# Side-chain changes in a nanobody against a Rieske protein

The target was a Rieske (2Fe-2S) protein from Actinomycetes, possibly a single domain of it.

Target sequence: MPVGGGAILADRQIVLSQPTAGTFKAFTAVCTHQGCTVSSIDKGLISCPCHGSRFHLADGSVANGPATQPLAPVAIKVADGQISLA

Starting nanobody, numbered sequentially along the chain: EVQLVESGGGLVQPGGSLRLSCAASGSTSGIINEAWYRQAPGKGRELVAGINIFGNIHYADSVKGRFTISRDNAKNTLYLQMNSLRPEDTAVYYCAFGELRLTRPSTMRYWGQGTLVTVSS

Modelled complex:
Amino acid sequence: MPVGGGAILADRQIVLSQPTAGTFKAFTAVCTHQGCTVSSIDKGLISCPCHGSRFHLADGSVANGPATQPLAPVAIKVADGQISLA
Amino acid sequence: EVQLVESGGGLVQPGGSLRLSCAASGSTSGIINEAWYRQAPGKGRELVAGINIFGNIHYADSVKGRFTISRDNAKNTLYLQMNSLRPEDTAVYYCAFGELRLTRPSTMRYWGQGTLVTVSS
């Protein structure tokens, strides 16, 4: 995953993000509009397929509605090069 | 379901080089951690090198500067380039793939059968 990139773990409903080198974040993949699972990441935007909400990959904030609330953060840690849930 | 097959082990003189390969088959969509471990006779299994989905790499201190982990996404293959081999590197080497887990210490989900590396003194 490149810097500025991300991955959706659909079976876990988690989005993983590396906004800058060495900075790691995770968010729920559950869209805050009506609970659909986000399905794609393109050009730094996480897209929900149901009604077109988009969220910034870097921090989970709303890029465009109809969602009005950011994606909730998920605690993760990295130890010995391995990612786990905190 | 992931299956892992290691290759590239063998007998090598001190100072020599080997390249280990770990071919993955099956669905790897959920795998976020990949690593090489080794186990010498009579000792516990130890982490040698790891790479995660973010591209962060970790090496054990004993191999840092001599070993290089890499992966080829197109071939779905994890590599370990081992240079400047020493007798203490003699071990069975395993590749392992792990999913994102709720439990705090990440336990690798999938393991290969291992490939023997012998460095004769």

All structures and binding changes described here were predicted by computation, and none was observed experimentally.

## 1. Asn52Asp

Were Asn52Asp adopted, the model predicted, the target would be held far more weakly. In the starting design, which remained the running best, Asn52 of CDR2 hydrogen-bonded to the backbone of target Gly81 and lay against target Ile83. The mutant could not be placed reliably. Aspartate has nearly the same shape but is charged and lacks the amide NH2, suggesting that this site needed a hydrogen-bond donor.

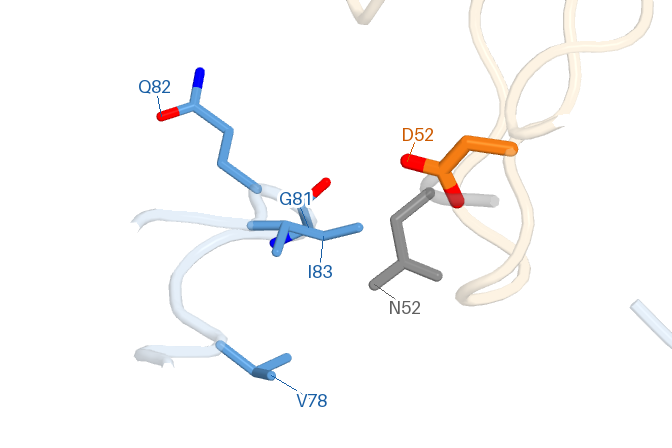
Asn52Asp is shown near target Gly81 and Ile83, with the old side chain gray, the new one orange and target residues blue. In every panel, a dashed line is a polar contact in that particular model; the text goes by what most predictions agree on, which may be fewer bonds.

## 2. Asn52Gly

Introduced into the binder, Asn52Gly gave a severely compromised predicted affinity and was dropped. No dependable complex emerged. Glycine has no side chain to bond with target Gly81 or to cover target Ile83, so an empty space appeared to be no substitute for asparagine.

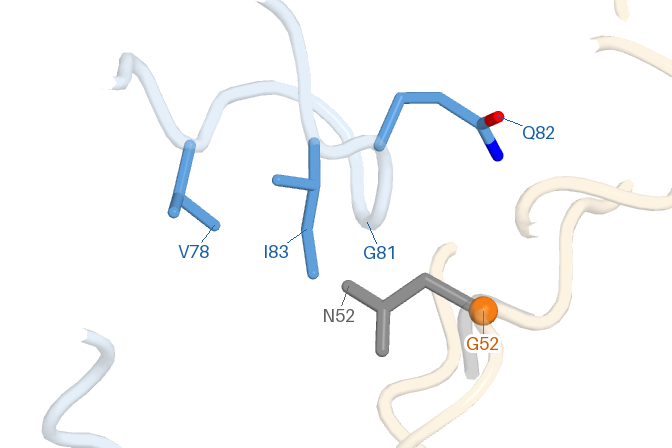
Asn52Gly is shown beside target Val78, Gly81, Gln82 and Ile83.

## 3. Asn52Leu + Leu100Ala + Leu102Ile

From what the model said, Asn52Leu + Leu100Ala + Leu102Ile likely diminished binding greatly, and the set was discarded. In CDR3, Leu100 had nestled among target Leu9, Ile14, Ile83, Ser84 and Leu85, while Leu102 touched target Leu85. Alanine would fill little of that largely hydrophobic patch, and leucine at binder position 52 could not form the side-chain hydrogen bond. The mutant's placement was uncertain, and the three effects could not be separated.

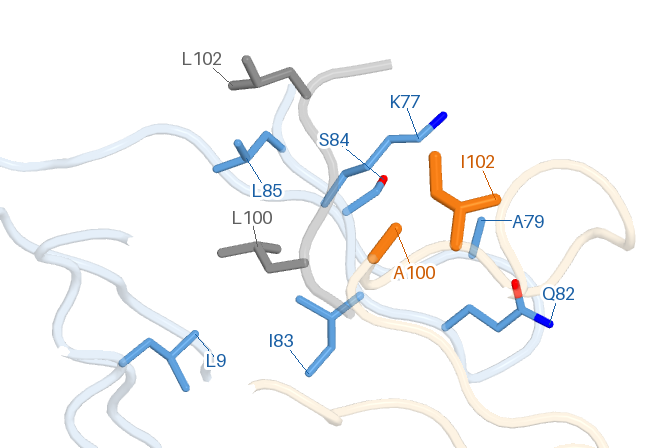
Leu100Ala and Leu102Ile are overlaid on the earlier complex near target Leu9, Ile83, Ser84 and Leu85.

## 4. Asn52Tyr

With Asn52Tyr, the target was expected to be held much more loosely, so asparagine stayed. The model found no convincing binding arrangement. Tyrosine can donate a hydrogen bond, but its hydroxyl sits beyond a bulky ring, probably too far out to meet the backbone of target Gly81.

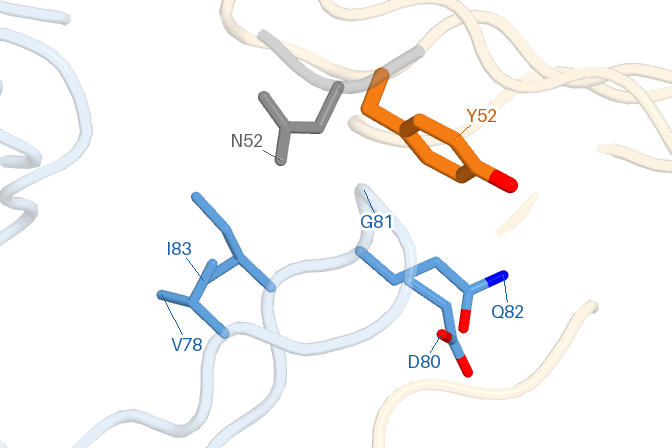
Asn52Tyr is shown with target Asp80, Gly81, Gln82 and Ile83.

## 5. Ile51Phe

Placed in the binder, Ile51Phe sharply lowered the computed affinity and was not kept. Ile51 of CDR2 had only grazed target Gly81, and the mutant had no trustworthy orientation, so contacts did not explain the loss. This position usually faces the nanobody's core, where a larger ring might have displaced neighbouring Asn52.

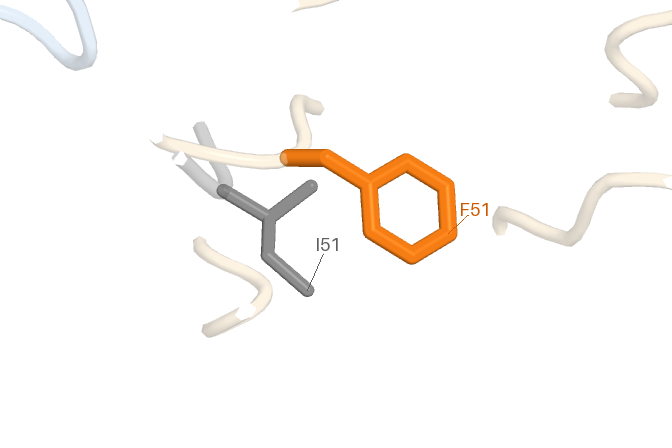
Ile51Phe is shown with no target residue near enough to be drawn.

## 6. Asn33Gly + Asn52Arg + Arg104His

According to the model, Asn33Gly + Asn52Arg + Arg104His likely weakened binding drastically, and all were abandoned. Asn33 of CDR1 had rested on target Gln82 and hydrogen-bonded to the backbone of target Ile83, whereas Arg104 of CDR3 had no stable partner. The complex became unresolved, plausibly because both asparagines that gripped this stretch of target backbone were replaced at once.

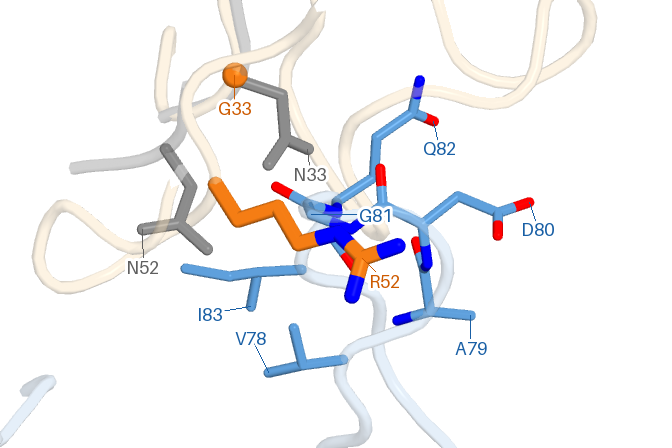
Asn52Arg and Asn33Gly are overlaid on the earlier complex beside target Gly81, Gln82 and Ile83.

## 7. Ile32Leu

Had Ile32Leu been adopted, the predicted hold on the target would have been far weaker. Ile32 of CDR1 sat against target Leu9 and Ile83. Leucine kept both and also reached target Leu16, but binder Leu100 lost touch with target Ile14. Moving the side-chain branch may have disturbed a shared hydrophobic cluster, although the contacts hardly accounted for so large a drop. Isoleucine was retained.

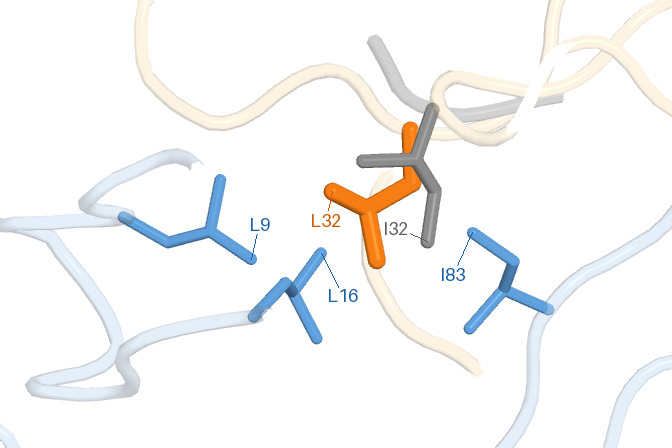
Ile32Leu is shown among target Leu9, Leu16 and Ile83.

## 8. Asn52Asp + Phe54Leu + Arg104Phe

Introduced together, Asn52Asp + Phe54Leu + Arg104Phe left the modelled affinity badly compromised and were rejected. Phe54 of CDR2 had spread across target Met1, Leu16, Ser17, Gln18, Phe24 and Ile83, a surface that leucine would cover less fully. No reliable complex formed, but Asn52Asp had done as much alone, so little could be learned about its companions.

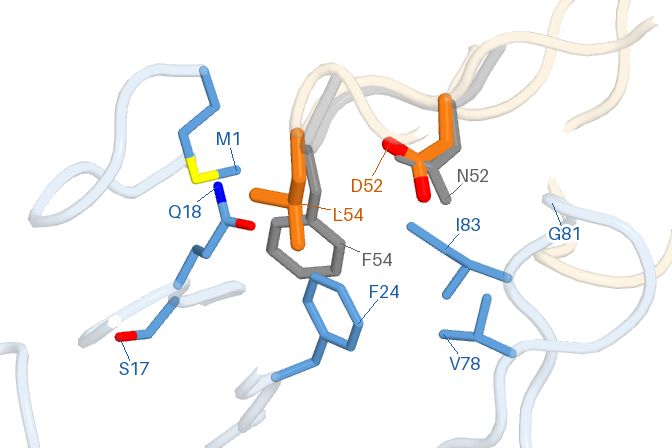
Phe54Leu and Asn52Asp are overlaid on the earlier complex near target Gln18, Phe24, Gly81 and Ile83.

## 9. Ile57Thr + Leu100Val + Arg101Leu

The model indicated that Ile57Thr + Leu100Val + Arg101Leu likely cut binding steeply, and the running best stood. Ile57 of CDR2 had made no lasting contact, while Arg101 of CDR3 shared a main-chain hydrogen bond with target Leu85. Such a bond needs no particular side chain but does depend on loop shape. The shorter valine at binder position 100 may have underfilled the hydrophobic patch, though the mutant's geometry was too doubtful to tell.

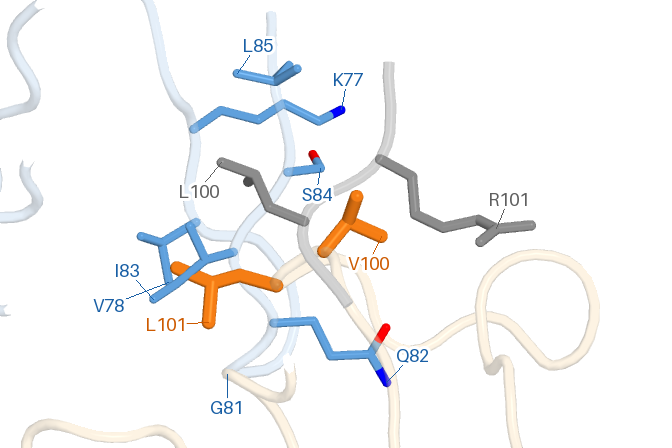
Leu100Val and Arg101Leu are overlaid on the earlier complex near target Ile83, Ser84 and Leu85.

## 10. Asn33Gly + His58Phe + Arg104Tyr

If Asn33Gly + His58Phe + Arg104Tyr were adopted, the computed grip on the target would be much weaker, so they were set aside. His58 of CDR2 had leaned on target Asp80, and phenylalanine offers a carboxylate no comparable polar partner. Glycine also removed the binder amide that bonded to target Ile83. Either loss could have contributed to the ill-defined complex.

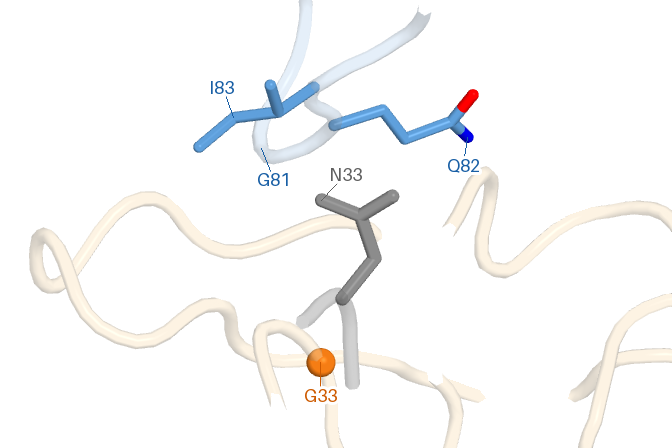
Asn33Gly is shown next to target Gly81, Gln82 and Ile83.

## 11. Asn33Ser + Ile53Val + Met108Ala

Built into the binder, Asn33Ser + Ile53Val + Met108Ala greatly reduced the predicted affinity and went no further. Ile53 of CDR2 had met target Met1 through both packing and a main-chain hydrogen bond, and Met108 of CDR3 had brushed target Gln82. Every replacement was smaller, and serine may have fallen short of the target Ile83 backbone. The model could not settle on a complex, leaving the cause open.

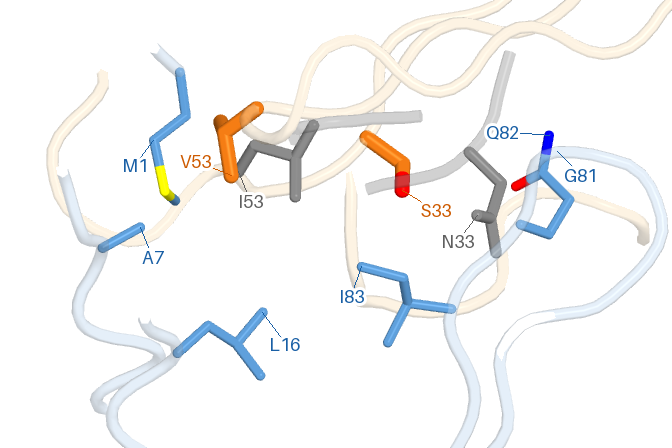
Ile53Val and Asn33Ser are shown with target Met1, Gln82 and Ile83.

## 12. Phe54Ile + Glu99Asp + Leu102Gln

By the model's account, Phe54Ile + Glu99Asp + Leu102Gln likely diminished binding severely, and none was carried forward. Glu99 of CDR3 had formed a salt bridge with target Arg12, which aspartate would have to reach with a shorter arm. The other changes removed the ring beside target Phe24 and put a polar group by target Leu85. With no credible placement, their individual costs remained unknown.

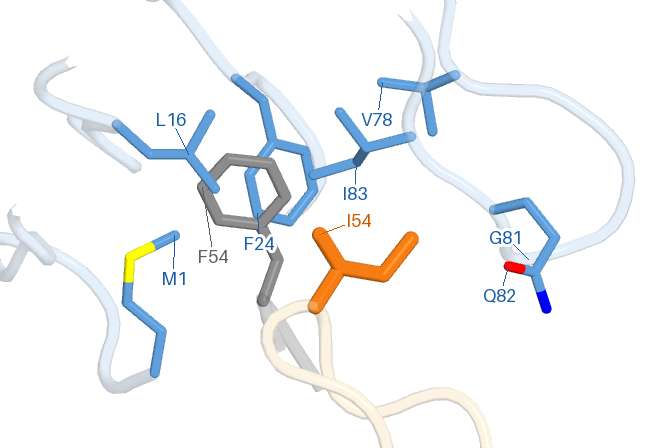
Phe54Ile is shown near target Met1, Leu16, Phe24 and Ile83.

## 13. His58Lys

Were His58Lys accepted, the target was predicted to be held more weakly, so histidine remained. Lysine still lay against target Asp80, and binder Asn33 gained contact with target Ile83, but no salt bridge appeared. The flexible chain may have fitted less well than the compact ring. Placing an opposite charge nearby did not guarantee an ion pair.

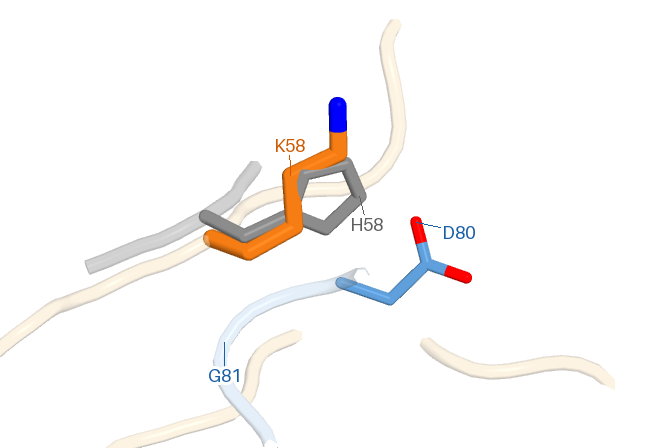
His58Lys is shown beside target Asp80 and Gly81.

## 14. Asn33Val + His58Phe + Met108Phe

Once in the binder, Asn33Val + His58Phe + Met108Phe gave a far poorer computed affinity and were turned down. The docking was unreliable. All three put purely nonpolar side chains where the old ones had faced polar target Asp80 or Gln82, and valine could not replace the asparagine's bond to target Ile83. The likely lesson, drawn from the group as a whole, was that this edge preferred polar partners.

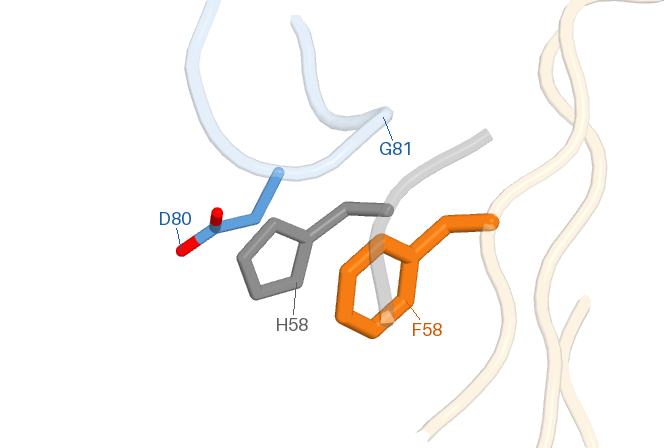
His58Phe is shown beside target Asp80 and Gly81.

## 15. Asn52Val

From the model's prediction, Asn52Val likely reduced binding heavily, and the starting design stayed the running best. Again no clear complex emerged. Valine is compact but cannot hydrogen-bond through its side chain. Taken with the other replacements here, this suggested that the backbone at target Gly81 called for both the length and the donor group of asparagine.

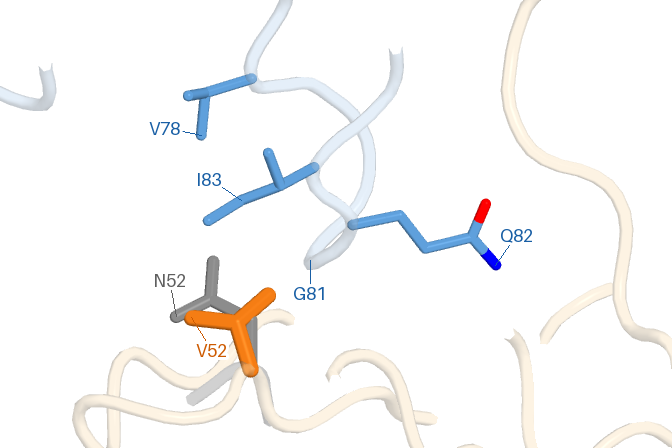
Asn52Val is shown with target Val78, Gly81, Gln82 and Ile83.

## 16. Gly30Ser

With Gly30Ser adopted, the target was predicted to be held more tightly, and this mutant became the running best. Gly30 of CDR1 had no steady partner, whereas serine lightly touched target Asp11. Binder Ile32 gained target Leu16, and framework Leu47 gained target Asp80. Binder Ile53 exchanged its contacts with target Met1 for packing on Pro2, while binder Asn52 stopped pressing on target Gly81 but kept its hydrogen bond. A hydroxyl suits a neighbouring carboxylate, yet so light a touch suggested that a stiffer loop or the wider resettling also helped.

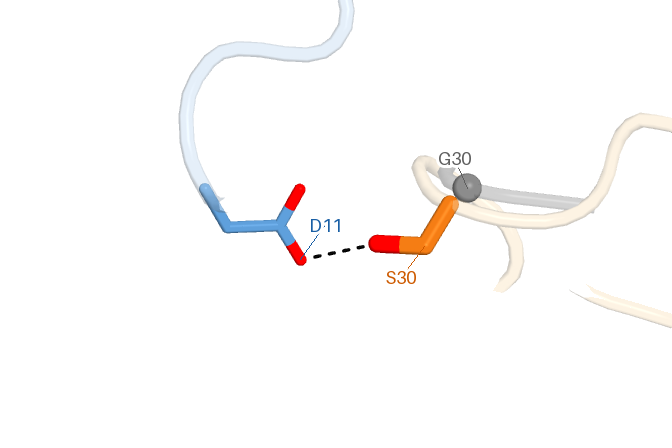
Gly30Ser is shown with target Asp11.

## 17. Ile53Arg

Introduced into the Ser30 binder, Ile53Arg compromised the predicted affinity and was not retained. Isoleucine had rested on target Pro2, while arginine lay against target Ala7 and Leu16. Binder Phe54 traded target Pro2 for Ile76, and binder Asn52 regained its packing on target Gly81, but the new contacts of binder Ile32 and Leu47 disappeared. A long, charged side chain was probably a poor match for these nonpolar surroundings.

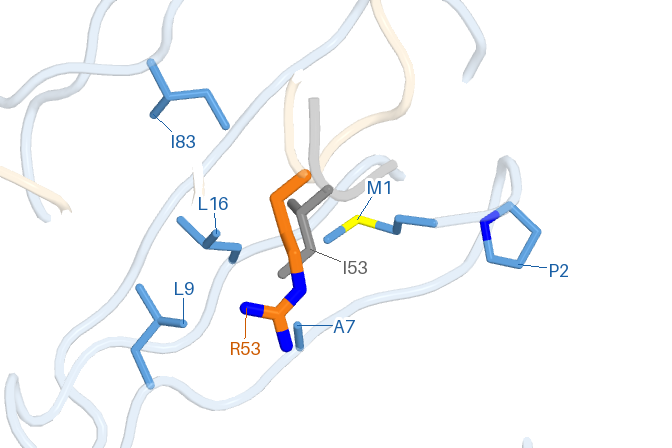
Ile53Arg is shown near target Pro2, Ala7 and Leu16.

## 18. Ser29Met + Asn33Leu + Leu100Gln

As the model had it, Ser29Met + Asn33Leu + Leu100Gln likely diminished binding greatly, leaving the Gly30Ser mutant as the running best. Ser29 of CDR1 had made no regular contact. The other changes put a nonpolar group where an amide had bonded to target Ile83, and an amide where leucine had met target Leu9, Ile14 and Leu85. Both were plausible mismatches, but no firm structure was available to distinguish them.

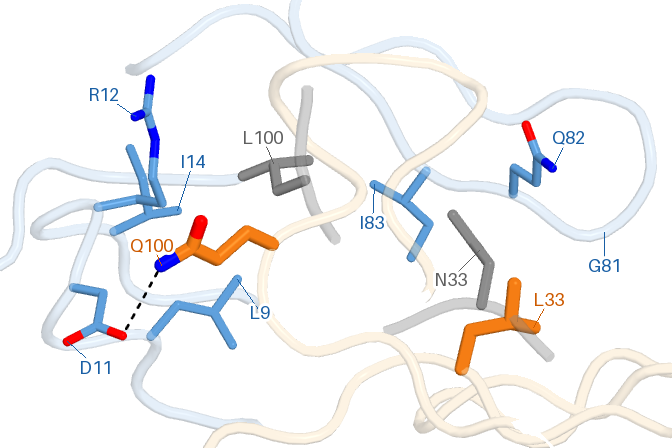
Leu100Gln and Asn33Leu are shown among target Leu9, Ile14, Gln82 and Ile83.

## 19. Leu102Lys + Pro105Gly + Ser106Gly

On adopting Leu102Lys + Pro105Gly + Ser106Gly, the binder was expected to hold the target more tightly, and this mutant became the running best. Leu102 had touched target Leu85, whereas lysine lay on target Ser84, close to the like charge of target Lys77. Binder positions 105 and 106 made no steady contact before or after.

Binder Leu100 gained target Leu16 and took over from Arg101 the main-chain hydrogen bond to target Leu85. Binder Arg101 now rested against that leucine and was no longer near positively charged target Arg12. The glycines may have let CDR3 settle more favorably, but no change was tested alone.

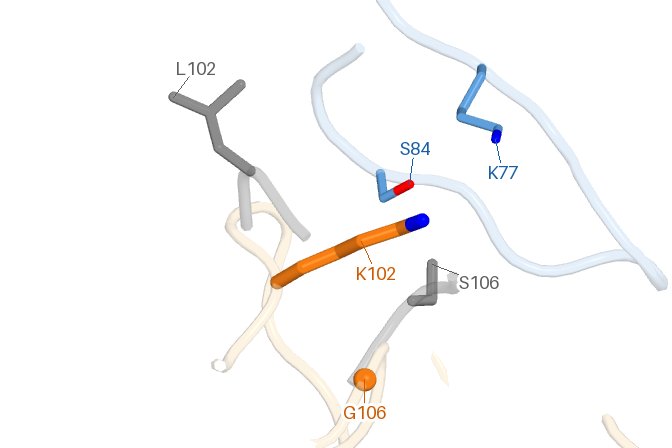
Leu102Lys and Ser106Gly are shown near target Lys77 and Ser84, with the previous binder overlaid on the new complex.

## What this target wanted from a binder

The best design overall carried Gly30Ser + Leu102Lys + Pro105Gly + Ser106Gly. It was predicted to bind far better than the start, through a confidently modelled interface.

Final nanobody: EVQLVESGGGLVQPGGSLRLSCAASGSTSSIINEAWYRQAPGKGRELVAGINIFGNIHYADSVKGRFTISRDNAKNTLYLQMNSLRPEDTAVYYCAFGELRKTRGGTMRYWGQGTLVTVSS

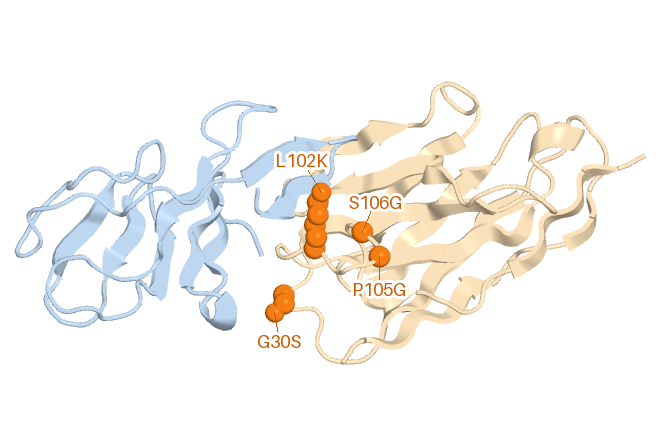
The whole final complex is shown with the target pale blue, the binder pale orange and side chains that differ from the start as orange spheres.

The predictions favored a hydrophobic centre, with binder Ile32, Phe54 and Leu100 converging on target Leu16 and Ile83, and nonpolar Ile53 against target Pro2. Beside it they favored short amides at binder Asn52 and Asn33, bonding to the backbone of target Gly81 and Ile83. The evidence was most direct for Asn52 and Ile32, since Asn33, Phe54 and Leu100 were changed only in combinations.

Around the rim, the favored design was mostly polar. Binder Ser30 ended up hydrogen-bonded to target Asp11, as did binder Tyr37 and Thr107 to target Gln82, and binder Asn56 to target Gln18. Binder His58 lay on target Asp80, and binder Glu99 paired with target Arg12. A more flexible CDR3 may also have helped, despite binder Lys102 and Arg109 sitting near like charges.

The predictions argued against replacing binder Asn52, enlarging Ile51, rebranching Ile32, or putting long positive side chains at binder positions 53 and 58. More tentatively, they disfavored shrinking the central hydrophobic side chains or making them polar.